The target is an anti-sigma factor antagonist from Variovorax.

Target sequence: MEISSQTEGTHVLVINLREDNLDASNVAEFKETVLALIQPYAHVVLDLTGVKFIDSSGLGAMILCLRQLNARQGDIRLCNLSVTVLALFELMRMNRVFNIHSSREAAVASFG

Starting nanobody, numbered sequentially along its chain: EVQLQASGGGLVQAGGSLRLSCAASRSEGIQFIIGWYRQAPGKQRELVASINKEGGRIYPDSVKGRFAISRDNAENTVYLQMNSLKPEDTAVYYCNTFDEKYTAFWGQGTQVTVSS

In silico complex, binder last:
Amino acid sequence: MEISSQTEGTHVLVINLREDNLDASNVAEFKETVLALIQPYAHVVLDLTGVKFIDSSGLGAMILCLRQLNARQGDIRLCNLSVTVLALFELMRMNRVFNIHSSREAAVASFG
Amino acid sequence: EVQLQASGGGLVQAGGSLRLSCAASRSEGIQFIIGWYRQAPGKQRELVASINKEGGRIYPDSVKGRFAISRDNAENTVYLQMNSLKPEDTAVYYCNTFDEKYTAFWGQGTQVTVSS
């Protein structure tokens, strides 16, 4: 699984998932990697460029990360969802759970 | 609850090595994700190594090839071997772990100072 990350400014961690999918085949590695990365941060952007599929396991892992950040008054915000993934999120009402932005820049700016 | 004890810091010359230890009060404390983090004065805390339940390891590029994390289940301890140390590695080093509910627990820090 390929995950990269970088800090934007001094406060926002941007995580790039460089996989076609987030599902049962890779969700354990995703959780373990992302939980370790986000510990020093309250404000995280998950960039989903190139991700074509997310199943219930993947959604659960994203919700776990959200809960971890919310527990310390932070948030994980999403950007660059494909048309297919965005449609799934809207159907499952995940747009009520996550803050979703059309670009990385917009997601980062949303934290001020 | 899990308690973590970090140790092994000290003063070392550039190019030198140190081994940090993170001992857990219970065996459960090292069975999940264990991470080493560092914070230099005026800087944000950053990840330097982690090891997952299956033994998979993560290193940022700044330390990859120089630092190695390992776990000793018999001693209930996680180690960070730091080689080829640079002045930029000077920081307080912290370890953490998670419980089964993914609650993070942190050890107290240990100071590492690398002189040129």
């Amino acid at each position: 699984m390929e995950i990269s990350s970088q800090t934007e400014g001094t406060h926002v961690l941007v995580i790039n998932l460089r996989e076609d999918n987030l599902d049962a085949s890779n969700v354990a590695e995703f959780k373990e990697t992302v939980l370790a990365l986000i510990q020093p941060y309250a404000h995280v952007v998950l960039d989903l460029t190139g991700v074509k599929f997310i199943d219930s396991s993947g959604l659960g892992a994203m919700i776990l990360c959200l809960r971890q950040l919310n527990a310390r008054q932070g948030d994980i915000r999403l950007c660059n969802l494909s048309v297919t993934v965005l449609a799934l999120f809207e159907l499952m009402r995940m747009n009520r759970v996550f803050n979703i932005h059309s670009s990385r820049e917009a997601a980062v700016a949303s934290f001020g | 609850e899990v308690q973590l004890q970090a140790s092994g810091g000290g003063l070392v010359q550039a190019g030198g090595s140190l081994r940090l230890s993170c001992a857990a009060s219970r065996s459960e404390g090292i069975q999940f994700i264990i991470g080493w983090y560092r914070q230099a004065p005026g800087k944000q805390r950053e990840l330097v190594a982690s090891i997952n339940k299956e033994g998979g390891r993560i290193y940022p590029d700044s330390v990859k090839g120089r630092f190695a994390i390992s776990r000793d289940n018999a001693e209930n301890t996680v180690y960070l071997q730091m080689n080829s140390l640079k002045p930029e590695d000077t920081a307080v080093y912290y370890c953490n772990t998670f419980d089964e509910k993914y609650t993070a627990f942190w050890g107290q820090g240990t100071q590492v100072t690398v002189s040129s």

Every structure and binding effect described here is predicted by computation; none was measured in a laboratory.

## Tyrosine at 58

The binder's Ile58, in CDR2, rests against the target's Thr33. What does Ile58Tyr do?

The predicted effect is positive. The ring keeps Thr33 and also reaches the target's Ile3 and Leu37, probably covering more nonpolar surface, while the binder's Tyr102 gains contact with the target's Lys31. This mutant becomes the parent sequence, the base for further swaps.

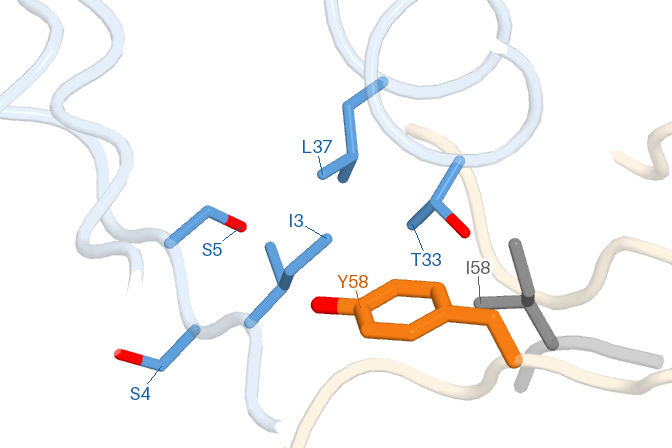
Ile58Tyr near the target's Ile3, Ser5, Thr33 and Leu37, with the old side chain gray, the new one orange and target residues blue. These views use one predicted model apiece and draw its polar contacts as dashes; the description keeps to bonds found in a majority of the models.

## Serine at 52

Asn52, also in CDR2, packs against the target's Glu32 and hydrogen-bonds to it. How does Asn52Ser fare?

It ranks better and is carried forward. Serine keeps the packing but loses the bond. Two others appear, from the binder's Lys53 backbone to the target's Glu32 and from the binder's Tyr58 to the target's Ser5. A shorter side chain may let the loop settle closer.

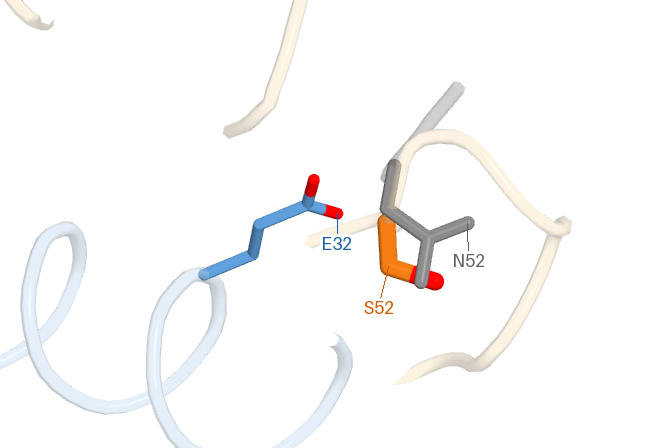
Asn52Ser beside the target's Glu32.

## Glycine at 50

The binder's Ser50, in CDR2, only grazes the target's Ala36. What follows from Ser50Gly?

The modelled interface deteriorates sharply, and no reliable binding arrangement emerges. So light a contact cannot explain this. Perhaps serine supports the binder's own structure in a way flexible glycine cannot.

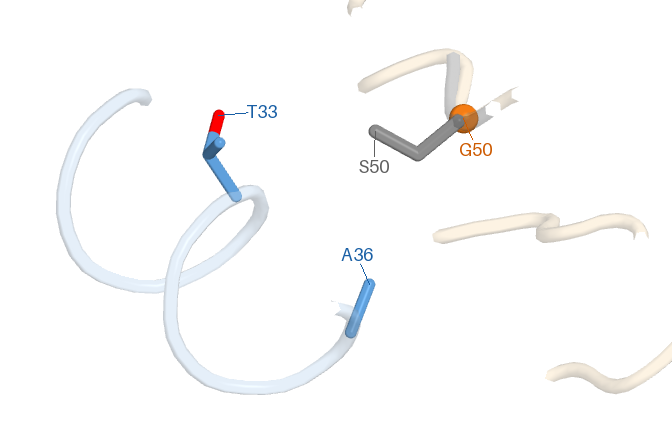
Ser50Gly with the target's Thr33 and Ala36.

## Serine at 56

Gly56, in CDR2, makes no lasting contact with the target. Does Gly56Ser matter?

The ranking is essentially unchanged, and the parent sequence stays. Serine makes no lasting contact either, so the position seems to have room for a small side chain without benefiting from it.

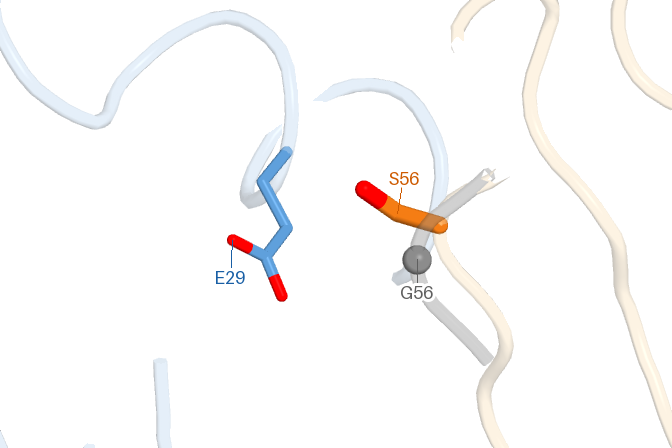
Gly56Ser near the target's Glu29.

## Valine at 58

The binder's Tyr58 bonds to the target's Ser5 and lies against its Thr33 and Leu37. What happens with Tyr58Val?

This mutant ranks far worse. Valine hardly reaches Thr33, and the binder's framework residues Tyr37 and Gln44 lose their packing on the target's Ala36 and Pro40, respectively. Those distant losses suggest that the whole binder shifts.

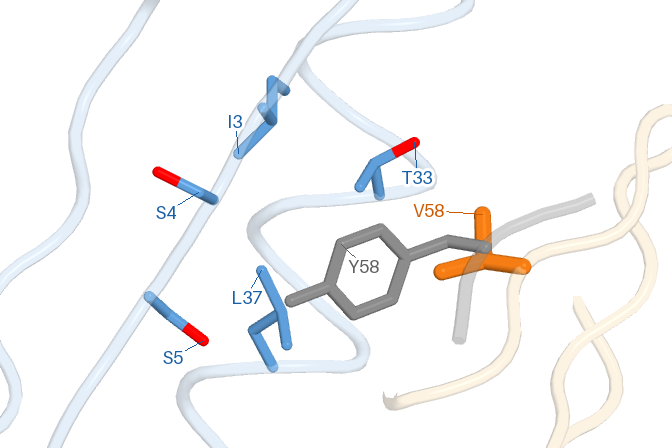
Tyr58Val near the target's Ser5, Thr33 and Leu37.

## Tyrosine at 52

The binder's Ser52 sits against the target's Glu32. How does Ser52Tyr compare?

Its predicted effect is negative. The ring touches both Glu29 and Glu32 on the target, but the bonds from the binder's Lys53 and Tyr58 disappear, as does Gln44's packing on the target's Pro40. The added bulk probably props the loop away.

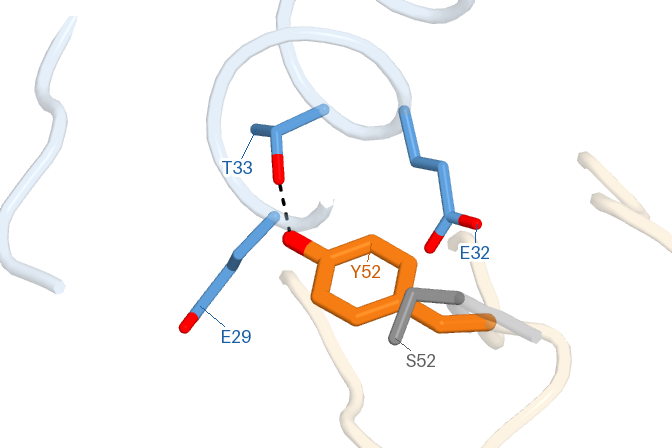
Ser52Tyr with the target's Glu29, Glu32 and Thr33.

## Isoleucine at 50

Return to the binder's Ser50 and its faint contact with the target's Ala36. What does Ser50Ile bring?

A much worse ranking, with no dependable model of the complex. Isoleucine may crowd the site, although glycine's similar result suggests that losing serine itself is the shared problem.

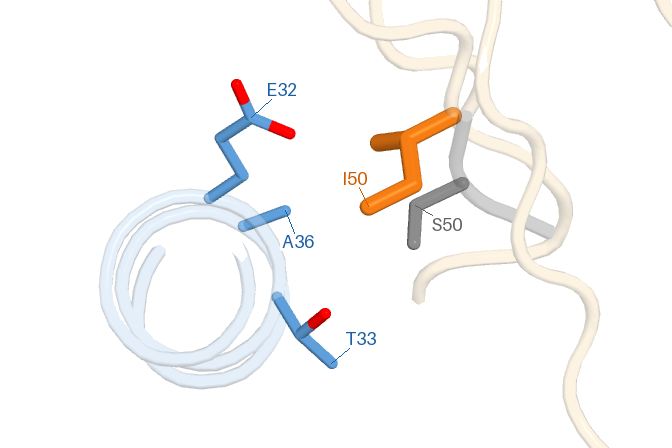
Ser50Ile with the target's Glu32, Thr33 and Ala36.

## Histidine at 104

Ala104, in CDR3, just brushes the target's Gln39. What comes of Ala104His?

The modelled interface deteriorates. Histidine packs against Gln39 and bonds to it, and the binder's Arg45 meets the target's Pro40. Yet the binder loses the same Gln44 packing and Lys53 and Tyr58 bonds as with Ser52Tyr. A local gain apparently costs the fit elsewhere.

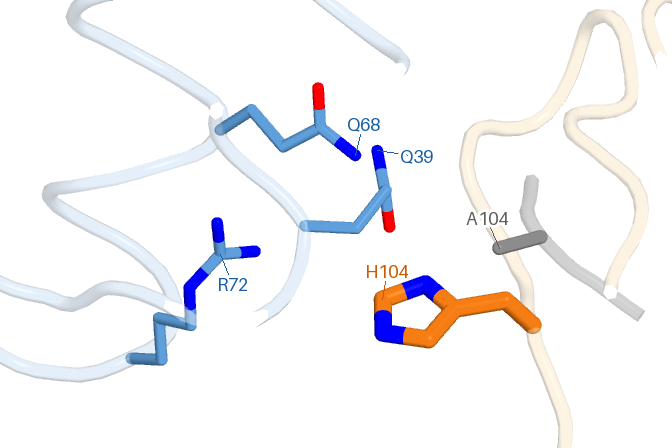
Ala104His with the target's Gln39, Gln68 and Arg72.

## Phenylalanine at 102

Tyr102, in CDR3, packs against the target's Lys31, Leu35 and Leu64. Its side chain bonds to Lys31 and its backbone to the target's Gln68. Where does Tyr102Phe land?

It ranks worse. The packing and backbone bond survive, and only the bond to Lys31 goes. Since phenylalanine is tyrosine without the hydroxyl, that group is the likely difference.

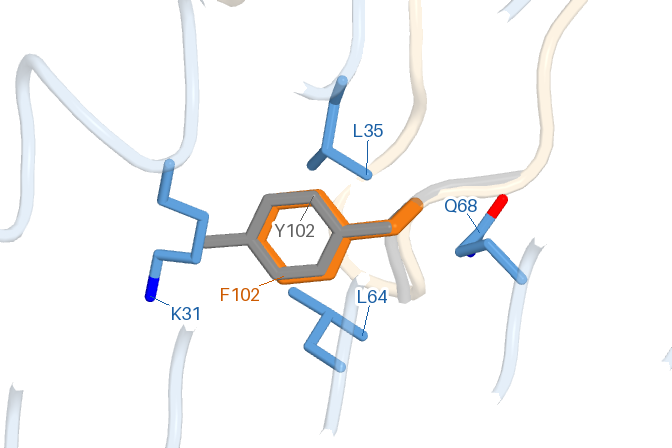
Tyr102Phe among the target's Lys31, Leu35, Leu64 and Gln68.

## Methionine at 58

The binder's Tyr58 combines packing on the target's Thr33 and Leu37 with a bond to its Ser5. What about Tyr58Met?

The predicted effect is negative. Methionine retains both packing partners but loses the bond. Nonpolar reach alone seems an incomplete substitute for a rigid ring with a polar tip.

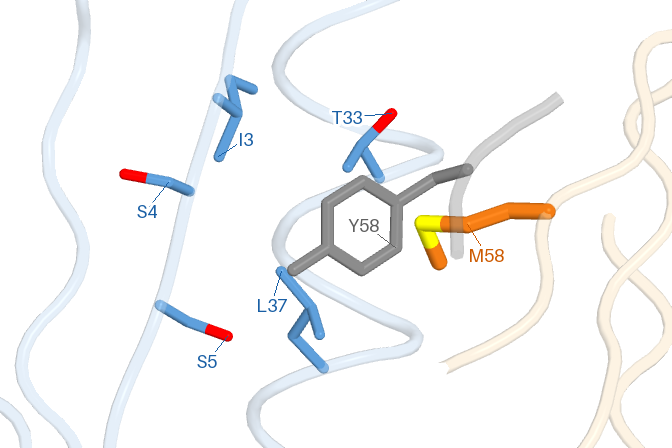
Tyr58Met near the target's Ser5, Thr33 and Leu37.

## Arginine at 104

The binder's Ala104 has only its glancing contact with the target's Gln39. How does Ala104Arg turn out?

The modelled interface deteriorates badly. Arginine lies against the target's Arg72, bringing two positive charges together, and the same Gln44, Lys53 and Tyr58 contacts vanish as with histidine. Bulk probably disturbs both mutants, with repulsion adding to the cost here.

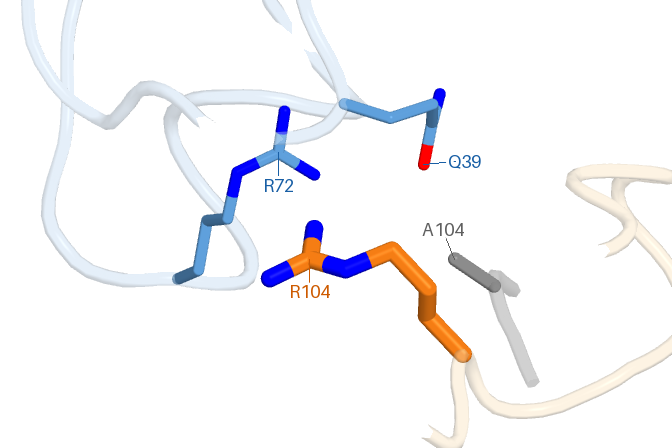
Ala104Arg with the target's Gln39 and Arg72, the old binder superimposed on the new pose.

## Asparagine at 98

Phe98, in CDR3, leans on the target's Leu35 and Gln39. What is the result of Phe98Asn?

The predicted effect is strongly negative, and the binder cannot be placed with confidence. A small polar amide is presumably a poor replacement for an aromatic ring covering leucine on a helix face.

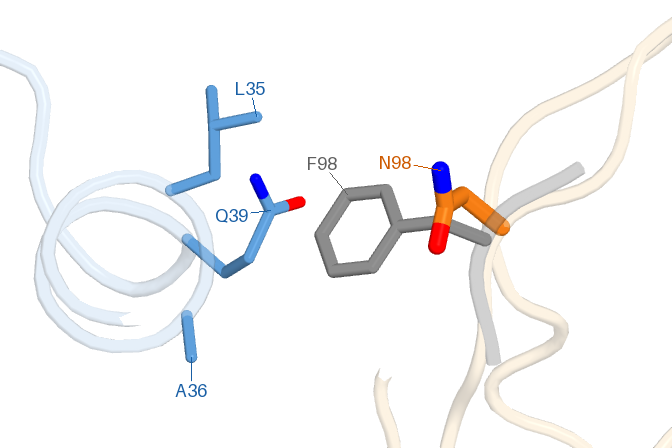
Phe98Asn superimposed on the earlier design's pose, with the target's Leu35, Ala36 and Gln39.

## Proline at 50

The binder's Ser50 still scarcely touches the target's Ala36. What does Ser50Pro do?

It ranks far worse, again without a trustworthy complex. Proline restricts the backbone and removes its amide hydrogen. All three replacements also lack serine's hydroxyl, which hints at a structural role, though the target contacts cannot establish one.

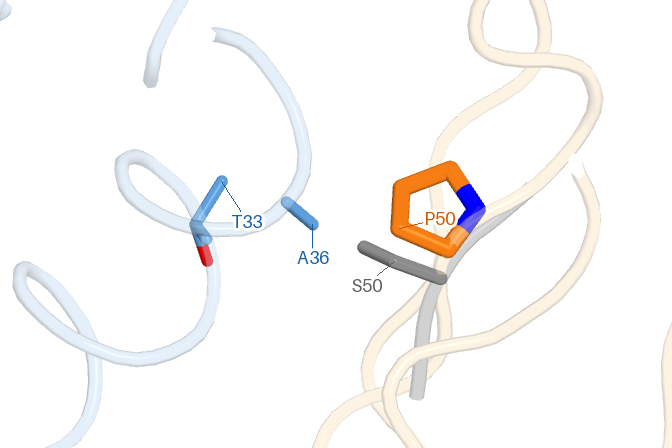
Ser50Pro with the target's Thr33 and Ala36.

## Serine at 53

Lys53, in CDR2, bonds to the target's Glu32 through its backbone. How does Lys53Ser perform?

The modelled interface improves, giving a new parent sequence. Serine keeps the backbone bond and adds one from its side chain to the same glutamate. A short, well-placed hydroxyl seems more useful here than a long, flexible side chain of opposite charge.

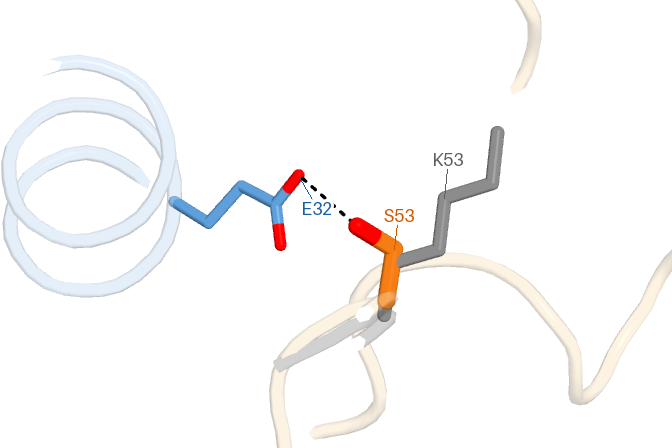
Lys53Ser beside the target's Glu32.

## Arginine at 32, threonine at 52

The binder's Phe32, in CDR1, has no persistent target contact. Its Ser52 now bonds to the target's Glu29 while packing against Glu32. What do Phe32Arg and Ser52Thr do together?

The pair ranks better, and both swaps join the parent sequence. Threonine keeps serine's contacts and adds packing on Glu29, the binder's Phe98 gains the target's Ala36, and Arg32 forms no lasting contact. The extra methyl group may tighten the fit, but neither swap is tested alone, so neither can take the credit.

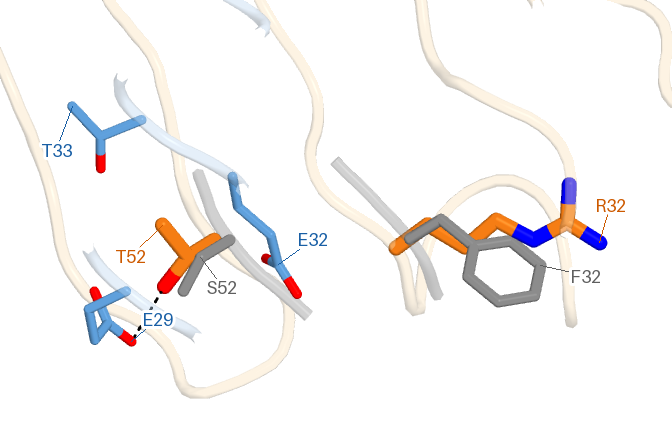
Ser52Thr and Phe32Arg with the target's Glu29, Glu32 and Thr33.

## Serine at 56, revisited

In this parent sequence, Gly56 lightly touches the target's Glu29. What does Gly56Ser do now?

The predicted effect is again about neutral, and glycine stays. Serine does pack against Glu29, but that contact evidently adds little.

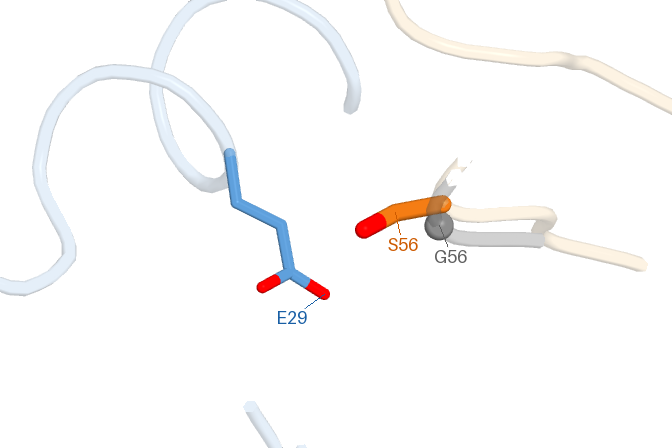
Gly56Ser beside the target's Glu29.

## Glycine at 58

The binder's Tyr58 still engages the target's Ser5, Thr33 and Leu37. Where does Tyr58Gly fall?

It ranks worse, and the position loses all stable contact with the target. The penalty is milder than valine's, although the parent sequence differs. Tyrosine's combination of packing and bonding seems best, but size alone does not order its replacements.

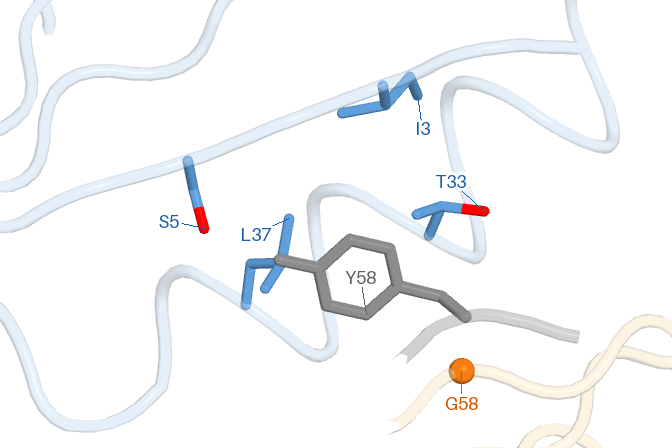
Tyr58Gly near the target's Ile3, Ser5, Thr33 and Leu37.

## Aspartate at 96

Asn96, in CDR3, makes marginal contact with the target's Gln39. What happens with Asn96Asp?

The modelled interface deteriorates severely, leaving no credible bound arrangement. The old contact does not explain this. Aspartate has nearly the same shape, so its negative charge or the loss of a hydrogen-bond donor may be responsible.

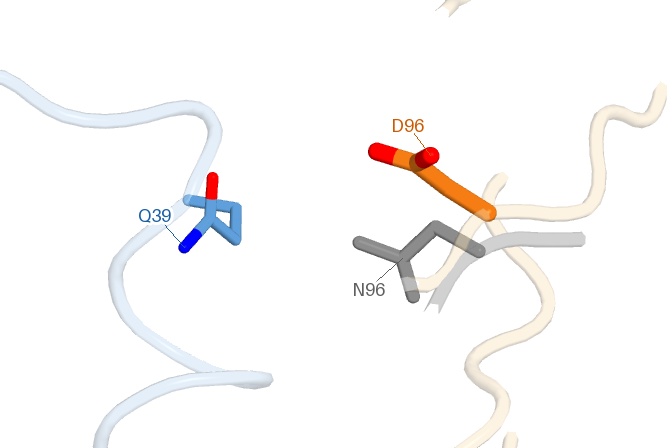
Asn96Asp near the target's Gln39.

## What this target wants

The best design carries Phe32Arg, Asn52Thr, Lys53Ser and Ile58Tyr relative to the start. It ranks far better than the starting nanobody, and its interface is predicted with confidence.

Final sequence: EVQLQASGGGLVQAGGSLRLSCAASRSEGIQRIIGWYRQAPGKQRELVASITSEGGRYYPDSVKGRFAISRDNAENTVYLQMNSLKPEDTAVYYCNTFDEKYTAFWGQGTQVTVSS

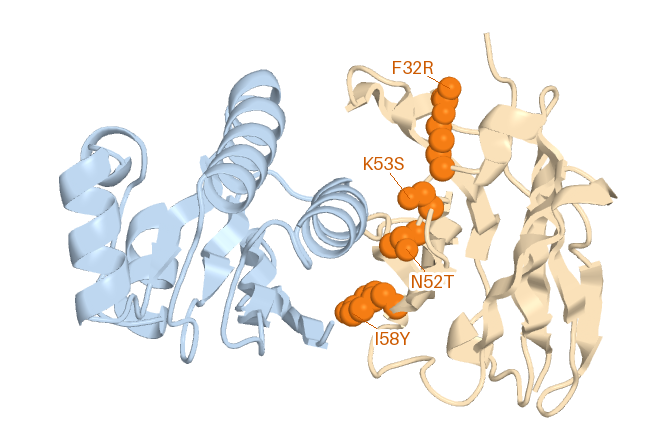
The final complex, with the target pale blue, the binder pale orange and side chains that differ from the start as orange spheres.

The binder mainly covers the target's helical surface from Glu29 to Gln39, and the predictions favor aromatic residues at three positions. Tyr58 covers the target's Thr33 and Leu37 and bonds to its Ser5. Phe98 covers the target's Leu35, Ala36 and Gln39. Tyr102 reaches the target's Leu35 and Leu64 and bonds to its Lys31 and Gln68. Both tyrosines appear to benefit from their hydroxyls.

Facing the target's Glu29 and Glu32, the predictions favor small hydroxyl-bearing residues: serine or threonine at binder position 52 and serine at 53. Position 56 accepts glycine or serine. The binder's Ile33 and its framework residues Tyr37, Gln44, Leu47 and Trp106 supply further contacts, though no swap tests them.

The predictions argue against a bulky ring at binder position 52, large side chains at 104, especially a positive one near the target's Arg72, and aspartate at 96. They also favor keeping the binder's Ser50, which, like Asn96, matters far more in these models than its faint contact would suggest.